Side-chain changes in a nanobody modeled against a polymerase beta nucleotidyltransferase domain-containing protein

Target sequence: MAARKDKQLVYKKIKDYLQNLKRNNIAVWRLYLYGSYAKDTYNSESDIDLAVFLDRDDIDGFDEDVQLRKLRWNIDLRIEPHTFARSDFDETDPYIKEIIETGERIFDKSLSAE

Starting nanobody (VHH) sequence: EVQLVESGGGVVQPGGSLRLSCAASGFTISEYRMYWYRQAAGIERELIASIIPSGRAYYADSVKGRFTISRDNSENTMYLQMNSLRAEDTGLYYCVKFTIDIDGDDSEDSYAHWGQGTLVTVSS

Structure prediction before any mutation:
Amino acid sequence: MAARKDKQLVYKKIKDYLQNLKRNNIAVWRLYLYGSYAKDTYNSESDIDLAVFLDRDDIDGFDEDVQLRKLRWNIDLRIEPHTFARSDFDETDPYIKEIIETGERIFDKSLSAE
Amino acid sequence: EVQLVESGGGVVQPGGSLRLSCAASGFTISEYRMYWYRQAAGIERELIASIIPSGRAYYADSVKGRFTISRDNSENTMYLQMNSLRAEDTGLYYCVKFTIDIDGDDSEDSYAHWGQGTLVTVSS
Repeated sequence: MAARKDKQLVYKKIKDYLQNLKRNNIAVWRLYLYGSYAKDTYNSESDIDLAVFLDRDDIDGFDEDVQLRKLRWNIDLRIEPHTFARSDFDETDPYIKEIIETGERIFDKSLSAE
Repeated sequence: EVQLVESGGGVVQPGGSLRLSCAASGFTISEYRMYWYRQAAGIERELIASIIPSGRAYYADSVKGRFTISRDNSENTMYLQMNSLRAEDTGLYYCVKFTIDIDGDDSEDSYAHWGQGTLVTVSS
């Protein structure tokens, strides 16, 4: 119950995090909130699991995860980014399928244009 | 433009029922997780229910078994059926969608789209 009030603040934290990524020239295509926050099983100590689909295809994965984790330091240390290429957005992969089906898409570059 | 319009609030006696509606425009409601929140006077907004794209619903313990969230995709509308209402259920009821505008200002509008709310009063 108490953790449910914190969910509104989580969206603000994620917005601040995305702005920090943008300031550091990291172009995000889509972002999903998943894990305990998407399933409403979170508490005050739960990680904020983010699936970050970058707006490019040629990524190492590990290097990007390290970079994105560093950029959380002045936002919220509960943020746990997991980085994917744009082409990794593929429902035939069971891991990606779970994120898409149970997660919450809270950012989409193609939908932010006015 | 994203818009959410709540309706169906009113005055009802304890034990009564109400059905709230949240009409959405500017987006397809079934593609997003949609939430119902409520706010009693002097209290922070409380999450009470949500429905994800697959149709699975989640409820706060305070309303579990009494409230039912649903949606009609053809009408682009979400509903909250409220049964066995109690005085503690009195408040302003909002629907909300959380979507980040990365270029937005520091206001709540940069990460949330709230409706105007519909007032529910439970009193004898």

The site on this nucleotidyltransferase domain-containing protein joins a helix bearing Lys7, Tyr11, Lys15, Leu18 and Lys22 to a strand running from Glu104 to Asp108, with Asp40 in a nearby loop. In the starting binder, CDR3 lies across helix and strand, while CDR1 meets the charged patch around target Glu104. Numbering is sequential along each chain and follows no antibody scheme. All structures and effects on binding are computed, and none has been tested by experiment. Each mutant is made from, and compared with, the best design so far, called the working design.

When R33K and P53T are modeled together, the complex is stabilized, and this mutant becomes the working design. In CDR1, Lys33 keeps the arginine's salt bridge to target Asp40, hydrogen bond to the target Ala38 backbone and contact with target Glu104, and stays near the like-charged target Lys7. In CDR2, Thr53 rests against target Glu101, where proline had no steady partner. Binder Glu31 and Tyr32 also engage target Arg105, and binder Ile52 reaches target Thr102. The wider footprint may explain the gain, though neither change is isolated.

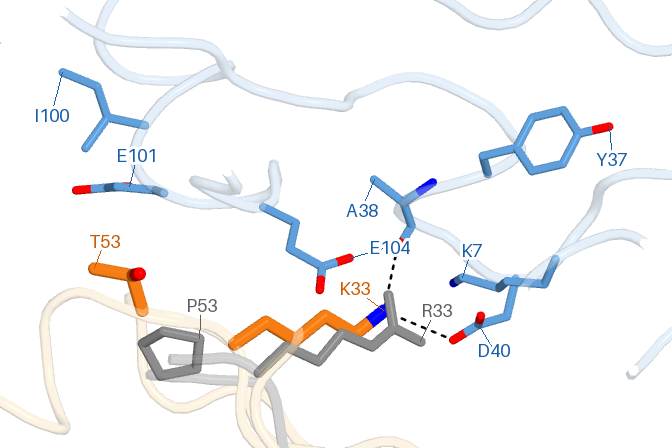
R33K and P53T near target Lys7, Asp40, Glu101 and Glu104, with old side chains gray, new ones orange and target residues blue. These views use one predicted model apiece and draw its polar contacts as dashes; the text follows the consensus of the predictions, so the two can differ.

The mutant with T53I, F98V, I100F and Y111F is predicted to be far less able to bind. It has no reliable placement, so its contacts are unknown. In the working design, binder Phe98 and Tyr111 meet target Tyr11, while binder Ile100 sits among target Ile14, Lys15, Leu18 and Ile106. Shrinking one CDR3 side chain while enlarging another may spoil this fit.

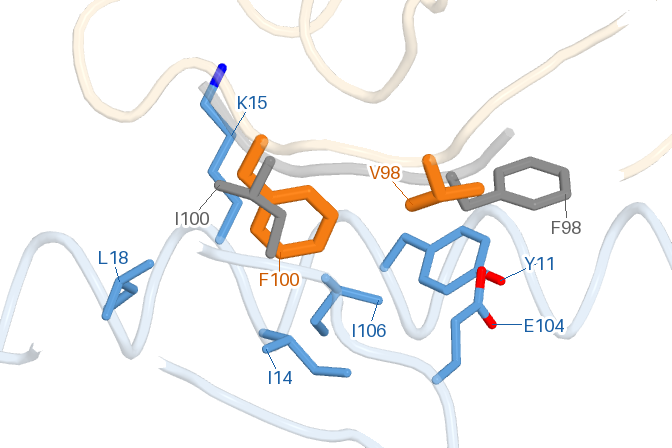
I100F and F98V beside target Tyr11, Ile14, Leu18 and Ile106.

With I102F, G104Q, D106W and Y111W, binding is expected to decrease sharply. Again the binder cannot be placed with confidence. All four changes add bulk to CDR3, where Ile102 had lain against target Leu18, Gln19, Lys22 and Phe107, so crowding along the helix is a plausible cause.

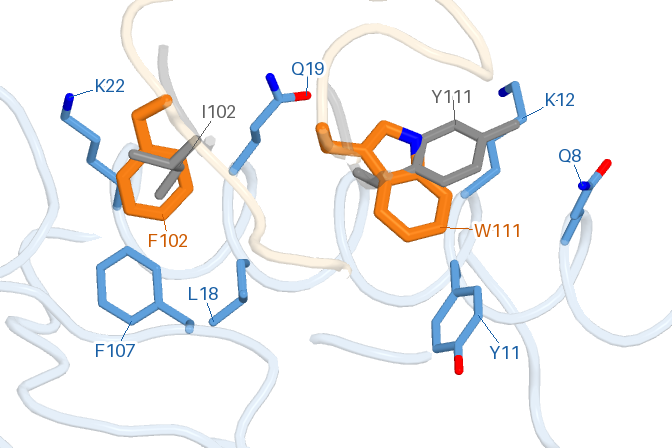
I102F and Y111W beside target Tyr11, Lys12, Leu18 and Phe107.

Carrying A112G, the binder is predicted to attach about as firmly as before, and the change is not kept. Neither alanine nor glycine at this CDR3 position holds a steady target contact. Shifts elsewhere appear to balance: binder Asp106 gains a salt bridge to target Lys15, for example, while binder Tyr35 loses its hydrogen bond to target Tyr11.

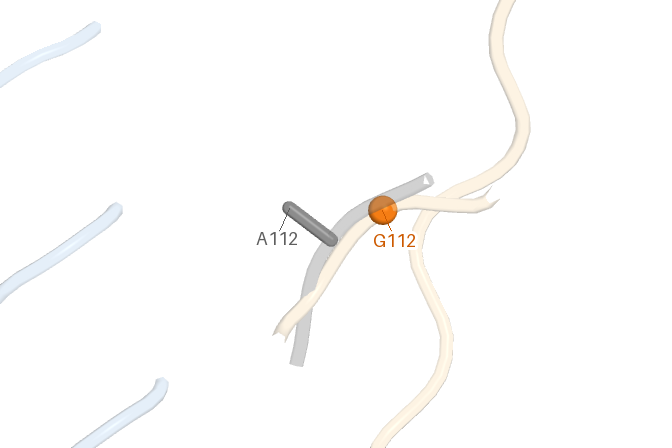
A112G, with no target residue close enough to draw.

When K33T and Y35I are modeled, the complex is greatly destabilized. No dependable arrangement emerges. Threonine lacks the charge that paired binder Lys33 with target Asp40, and isoleucine lacks the hydroxyl through which binder Tyr35 could hydrogen-bond to target Lys7, Tyr11 and Glu104. Together the changes probably remove the polar anchor of CDR1.

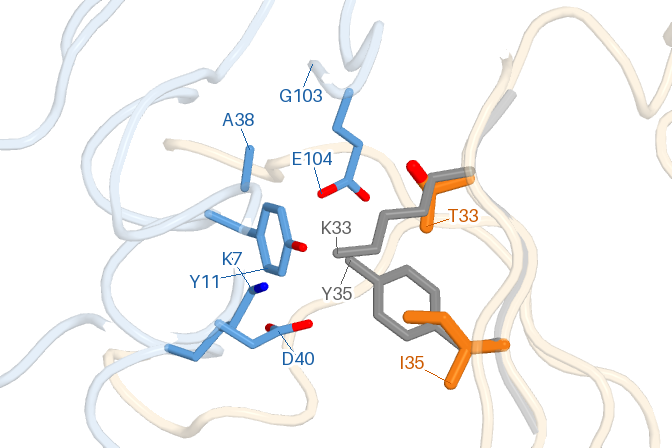
K33T and Y35I laid onto the working design's pose, near target Lys7, Tyr11, Asp40 and Glu104.

The combination of K33R, T53P, T99L and G104S is predicted to leave the binder less able to bind. In CDR3, Leu99 settles against target Ile106, Phe107 and Leu111, where threonine only grazed the strand, and Ser104 keeps glycine's backbone hydrogen bond to target Lys15. Binder Arg33 matches the lysine's contacts, but binder Pro53 gives up target Glu101. These two reversions may outweigh anything the leucine adds.

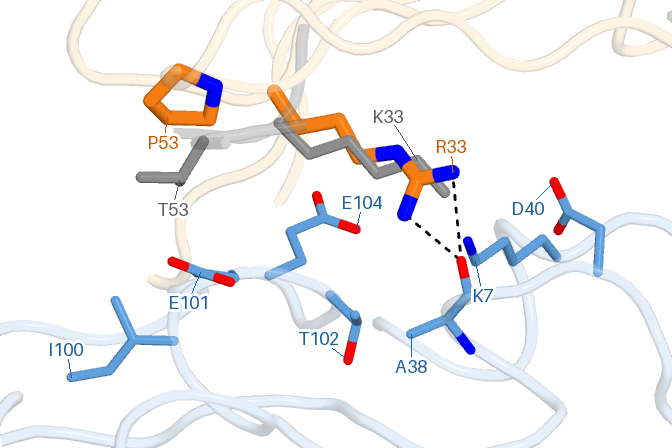
K33R and T53P near target Asp40, Glu101 and Glu104.

Once R56T, T99L, G104A and D105Q are introduced, binding is expected to increase, and all four enter the working design. Binder Leu99 again covers target Ile106, Phe107 and Leu111, a nonpolar patch suited to a longer, oilier side chain than threonine. In the binder, position 56 remains out of contact, Ala104 retains the backbone hydrogen bond to target Lys15, and Gln105 loses the one aspartate made. Binder Tyr32 gains a hydrogen bond to target Asp108, and binder Asp106 a salt bridge to target Lys12. The leucine is a likely contributor, but its share cannot be separated.

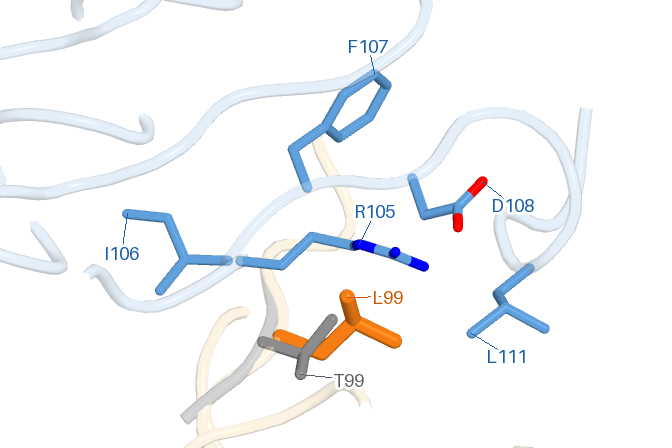
T99L beside target Ile106, Phe107 and Leu111.

Carrying A112G, this newer design is likewise predicted to attach with about equal firmness. The position still has no steady partner, and binder Tyr111 gains contact with target Lys15 as binder Ser110 eases away from it. Alanine stays.

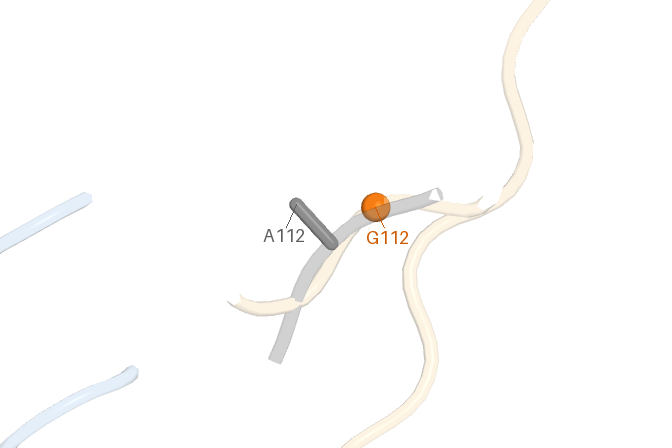
A112G in the newer background, with no target residue in drawing range.

Modeling I100L with D101Q strongly destabilizes the complex. The mutant has no trustworthy pose. Binder Asp101 had only brushed target Lys15, whereas binder Ile100 was wedged between helix and strand, its backbone hydrogen-bonded to that of target Ile106. Leucine's different branching may fit poorly there, although losing the aspartate could also alter the loop.

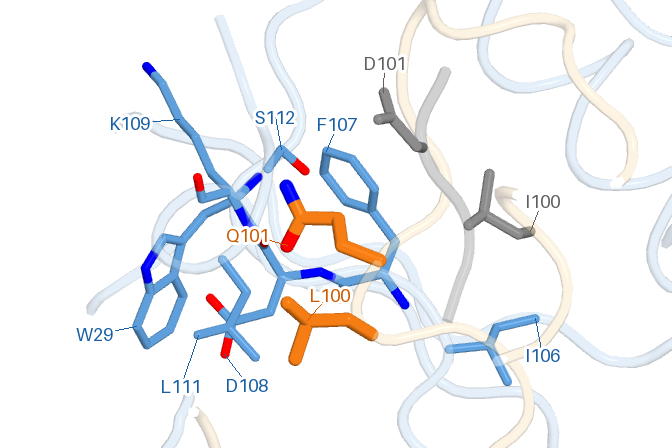
I100L and D101Q laid onto the working design's pose, near target Ile106, Phe107, Asp108 and Leu111.

The mutant with F27A, Y35A, I100L and D103H is predicted to be much less able to bind. It too cannot be positioned reliably. It removes the hydrogen-bonding side chain of binder Tyr35, reshapes binder Ile100 and takes away the charge pairing binder Asp103 with target Lys22. Binder Phe27 scarcely reached the target but may support CDR1, so several causes are possible.

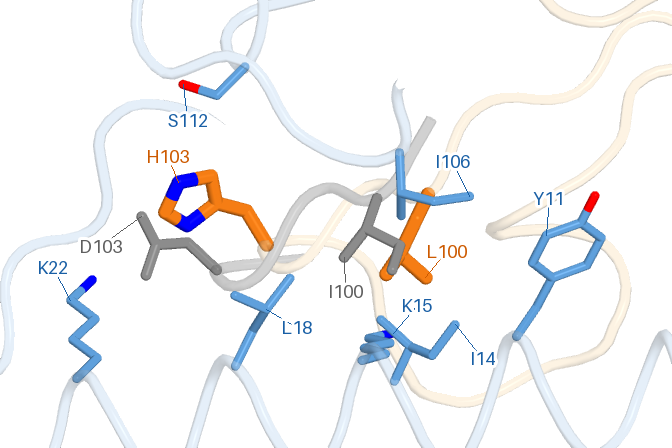
I100L and D103H near target Ile14, Leu18, Lys22 and Ile106.

With T53L and F98W, binding is expected to decrease. Both larger side chains reach further, binder Leu53 to target Ile100 and binder Trp98 to target Gln8. However, binder Tyr35 loses its hydrogen bond to target Tyr11, and binder Ser54 its backbone pairing with target Glu101. The added bulk seems to displace well-placed neighbors.

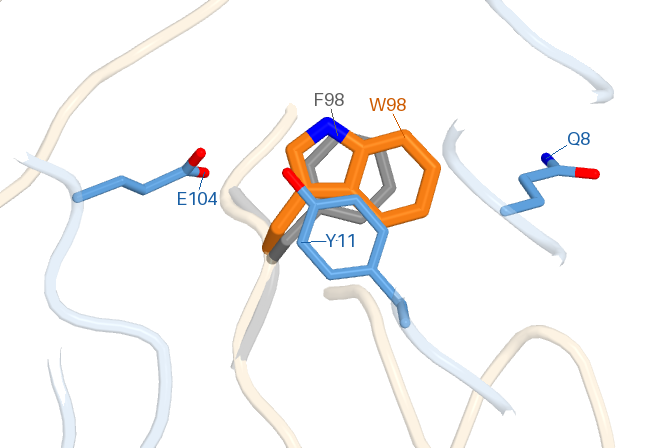
F98W beside target Gln8, Tyr11 and Glu104.

Carrying K33R and L99T, the binder is predicted to attach far less firmly. Binder Arg33 reproduces the lysine's contacts, whereas binder Thr99 lets go of target Phe107 and Leu111 and only skims target Ile106. This points to the lost leucine as the likelier cause, without excluding a cost from arginine.

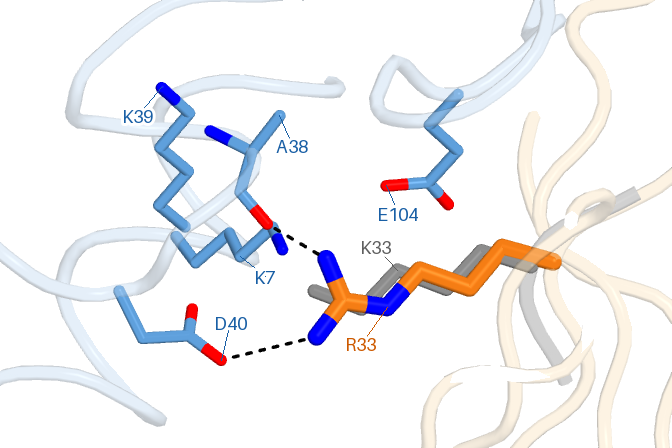
K33R near target Lys7, Ala38, Asp40 and Glu104.

When Y32D, S50A, I100F and I102N are modeled, the complex is severely destabilized. The binder shifts, and its Lys33 loses the salt bridge to target Asp40. Binder Asp32 pairs with target Arg105 but forfeits the tyrosine's contacts with target Asp108 and Leu111. Binder Phe100 keeps the backbone bond but trades target Leu18 for Tyr11, and the polar binder Asn102 leaves the patch around target Leu18 and Phe107. Binder position 50 had little contact to lose. A poorer nonpolar fit in CDR3 probably contributes to the decline.

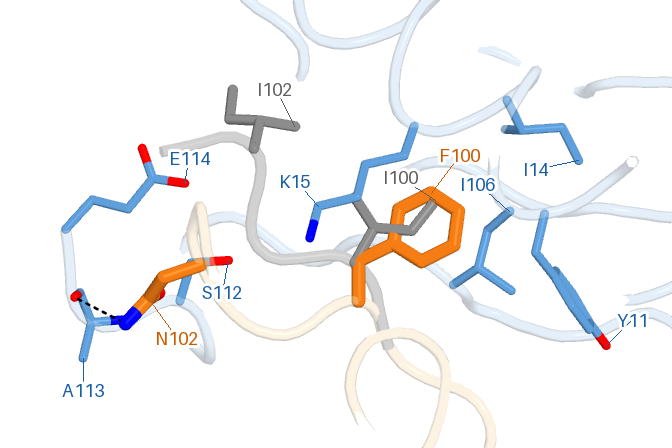
I100F and I102N with target Tyr11, Ile14, Ile106 and Ser112.

The D103W mutant is predicted to be about as able to bind as the working design, and is not adopted. Binder Asp103 forms a salt bridge with target Lys22 but lies near the like-charged target Glu114. Tryptophan gives up both attraction and repulsion and leans on the same lysine, apparently an even exchange.

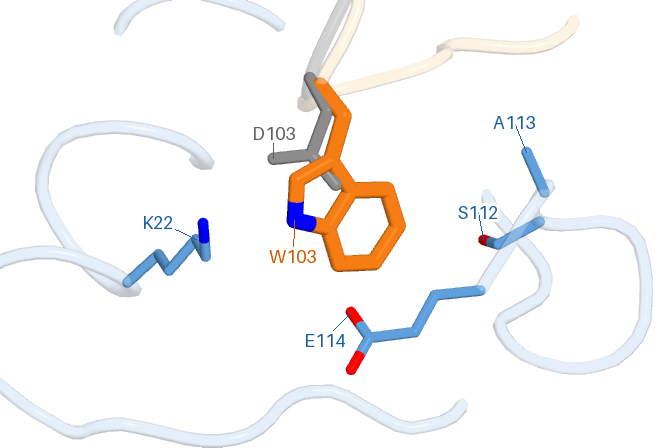
D103W near target Lys22 and Glu114.

Once K33V, T53D, I100V and D103T are introduced, binding is expected to fall steeply. Binder Val33 and Thr103 lose the salt bridges to target Asp40 and Lys22, respectively, and the shorter binder Val100 no longer reaches target Ile14. Binder Asp53 sets a negative charge against target Glu101. Since position 103 tolerated losing its charge to tryptophan, the other changes are the stronger suspects.

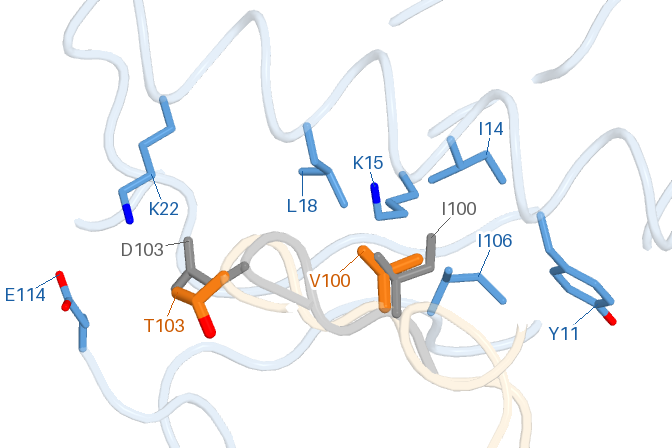
I100V and D103T near target Ile14, Leu18, Lys22 and Ile106.

Carrying K97L alone, the binder is predicted to attach more firmly, and the change joins the working design. At the base of CDR3, Lys97 had only glancing contact with target Leu111, and leucine has no steady contact at all. The contacts do not explain the gain; better support of the loop is one possibility.

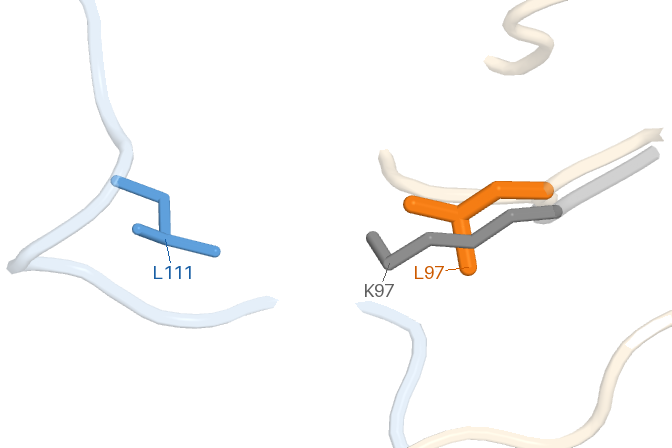
K97L near target Leu111.

When F98M, L99V, S110N and Y111L are modeled, the complex is destabilized. Binder Met98 still meets target Tyr11, but binder Val99 retains only target Ile106, and binder Asn110 loses serine's hydrogen bond to target Lys15. The leucine at binder position 111 keeps target Lys12 and exchanges target Tyr11 for Lys15. Thinner coverage of both helix and strand may account for the loss.

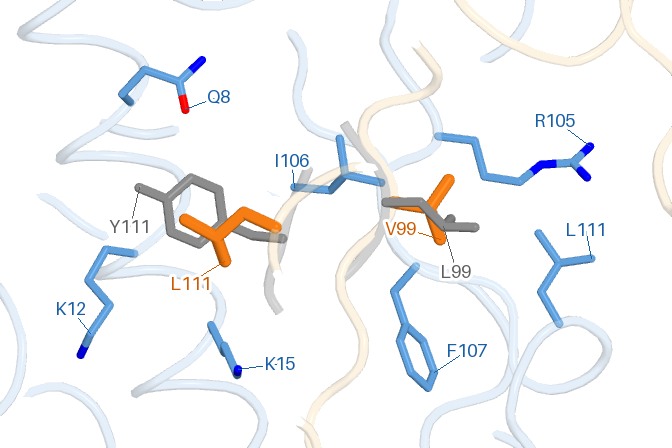
Y111L and L99V near target Lys12, Lys15, Ile106 and Phe107.

The best design overall carries R33K, P53T, R56T, K97L, T99L, G104A and D105Q. Its interface is modeled with confidence, and its predicted binding is far better than that of the starting nanobody.

Final sequence: EVQLVESGGGVVQPGGSLRLSCAASGFTISEYKMYWYRQAAGIERELIASIITSGTAYYADSVKGRFTISRDNSENTMYLQMNSLRAEDTGLYYCVLFLIDIDAQDSEDSYAHWGQGTLVTVSS

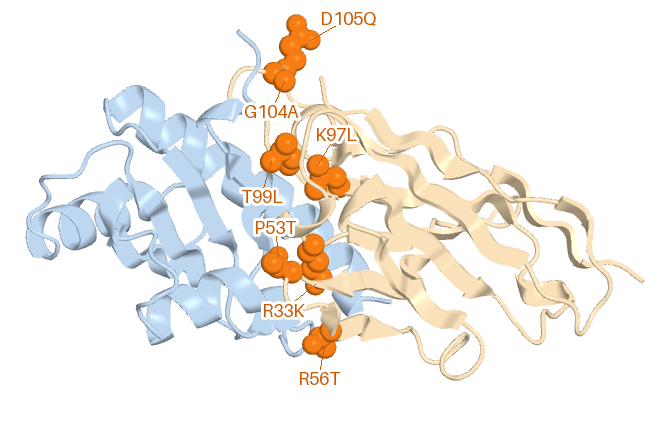
The final complex, with the target pale blue, the binder pale orange and side chains that differ from the start as orange spheres.

Against this target, the predictions favor a closely fitted aliphatic core in CDR3: Leu99 over target Ile106, Phe107 and Leu111, Ile100 between helix and strand with its backbone paired to target Ile106, and Ile102 against target Leu18 and Phe107. Binder Phe98 and Tyr111 supply aromatic rings around target Tyr11. Every mutant replacing binder Ile100 or Ile102 fares far worse, although each carries other changes too.

Around that core, the models favor polar partners: binder Lys33 for target Asp40, binder Tyr35 for target Lys7, Tyr11 and Glu104, binder Tyr32 for target Arg105 and Asp108, and the small binder Thr53 and Ser54 beside target Glu101. Leucine is preferred to lysine at binder position 97, the only gain traced to a single change, while binder positions 103 and 112 tolerate tryptophan and glycine, respectively. The predictions argue against adding bulk at several fitted positions together, shortening the core side chains or making them polar, and stripping CDR1 of its charge and hydrogen bonds.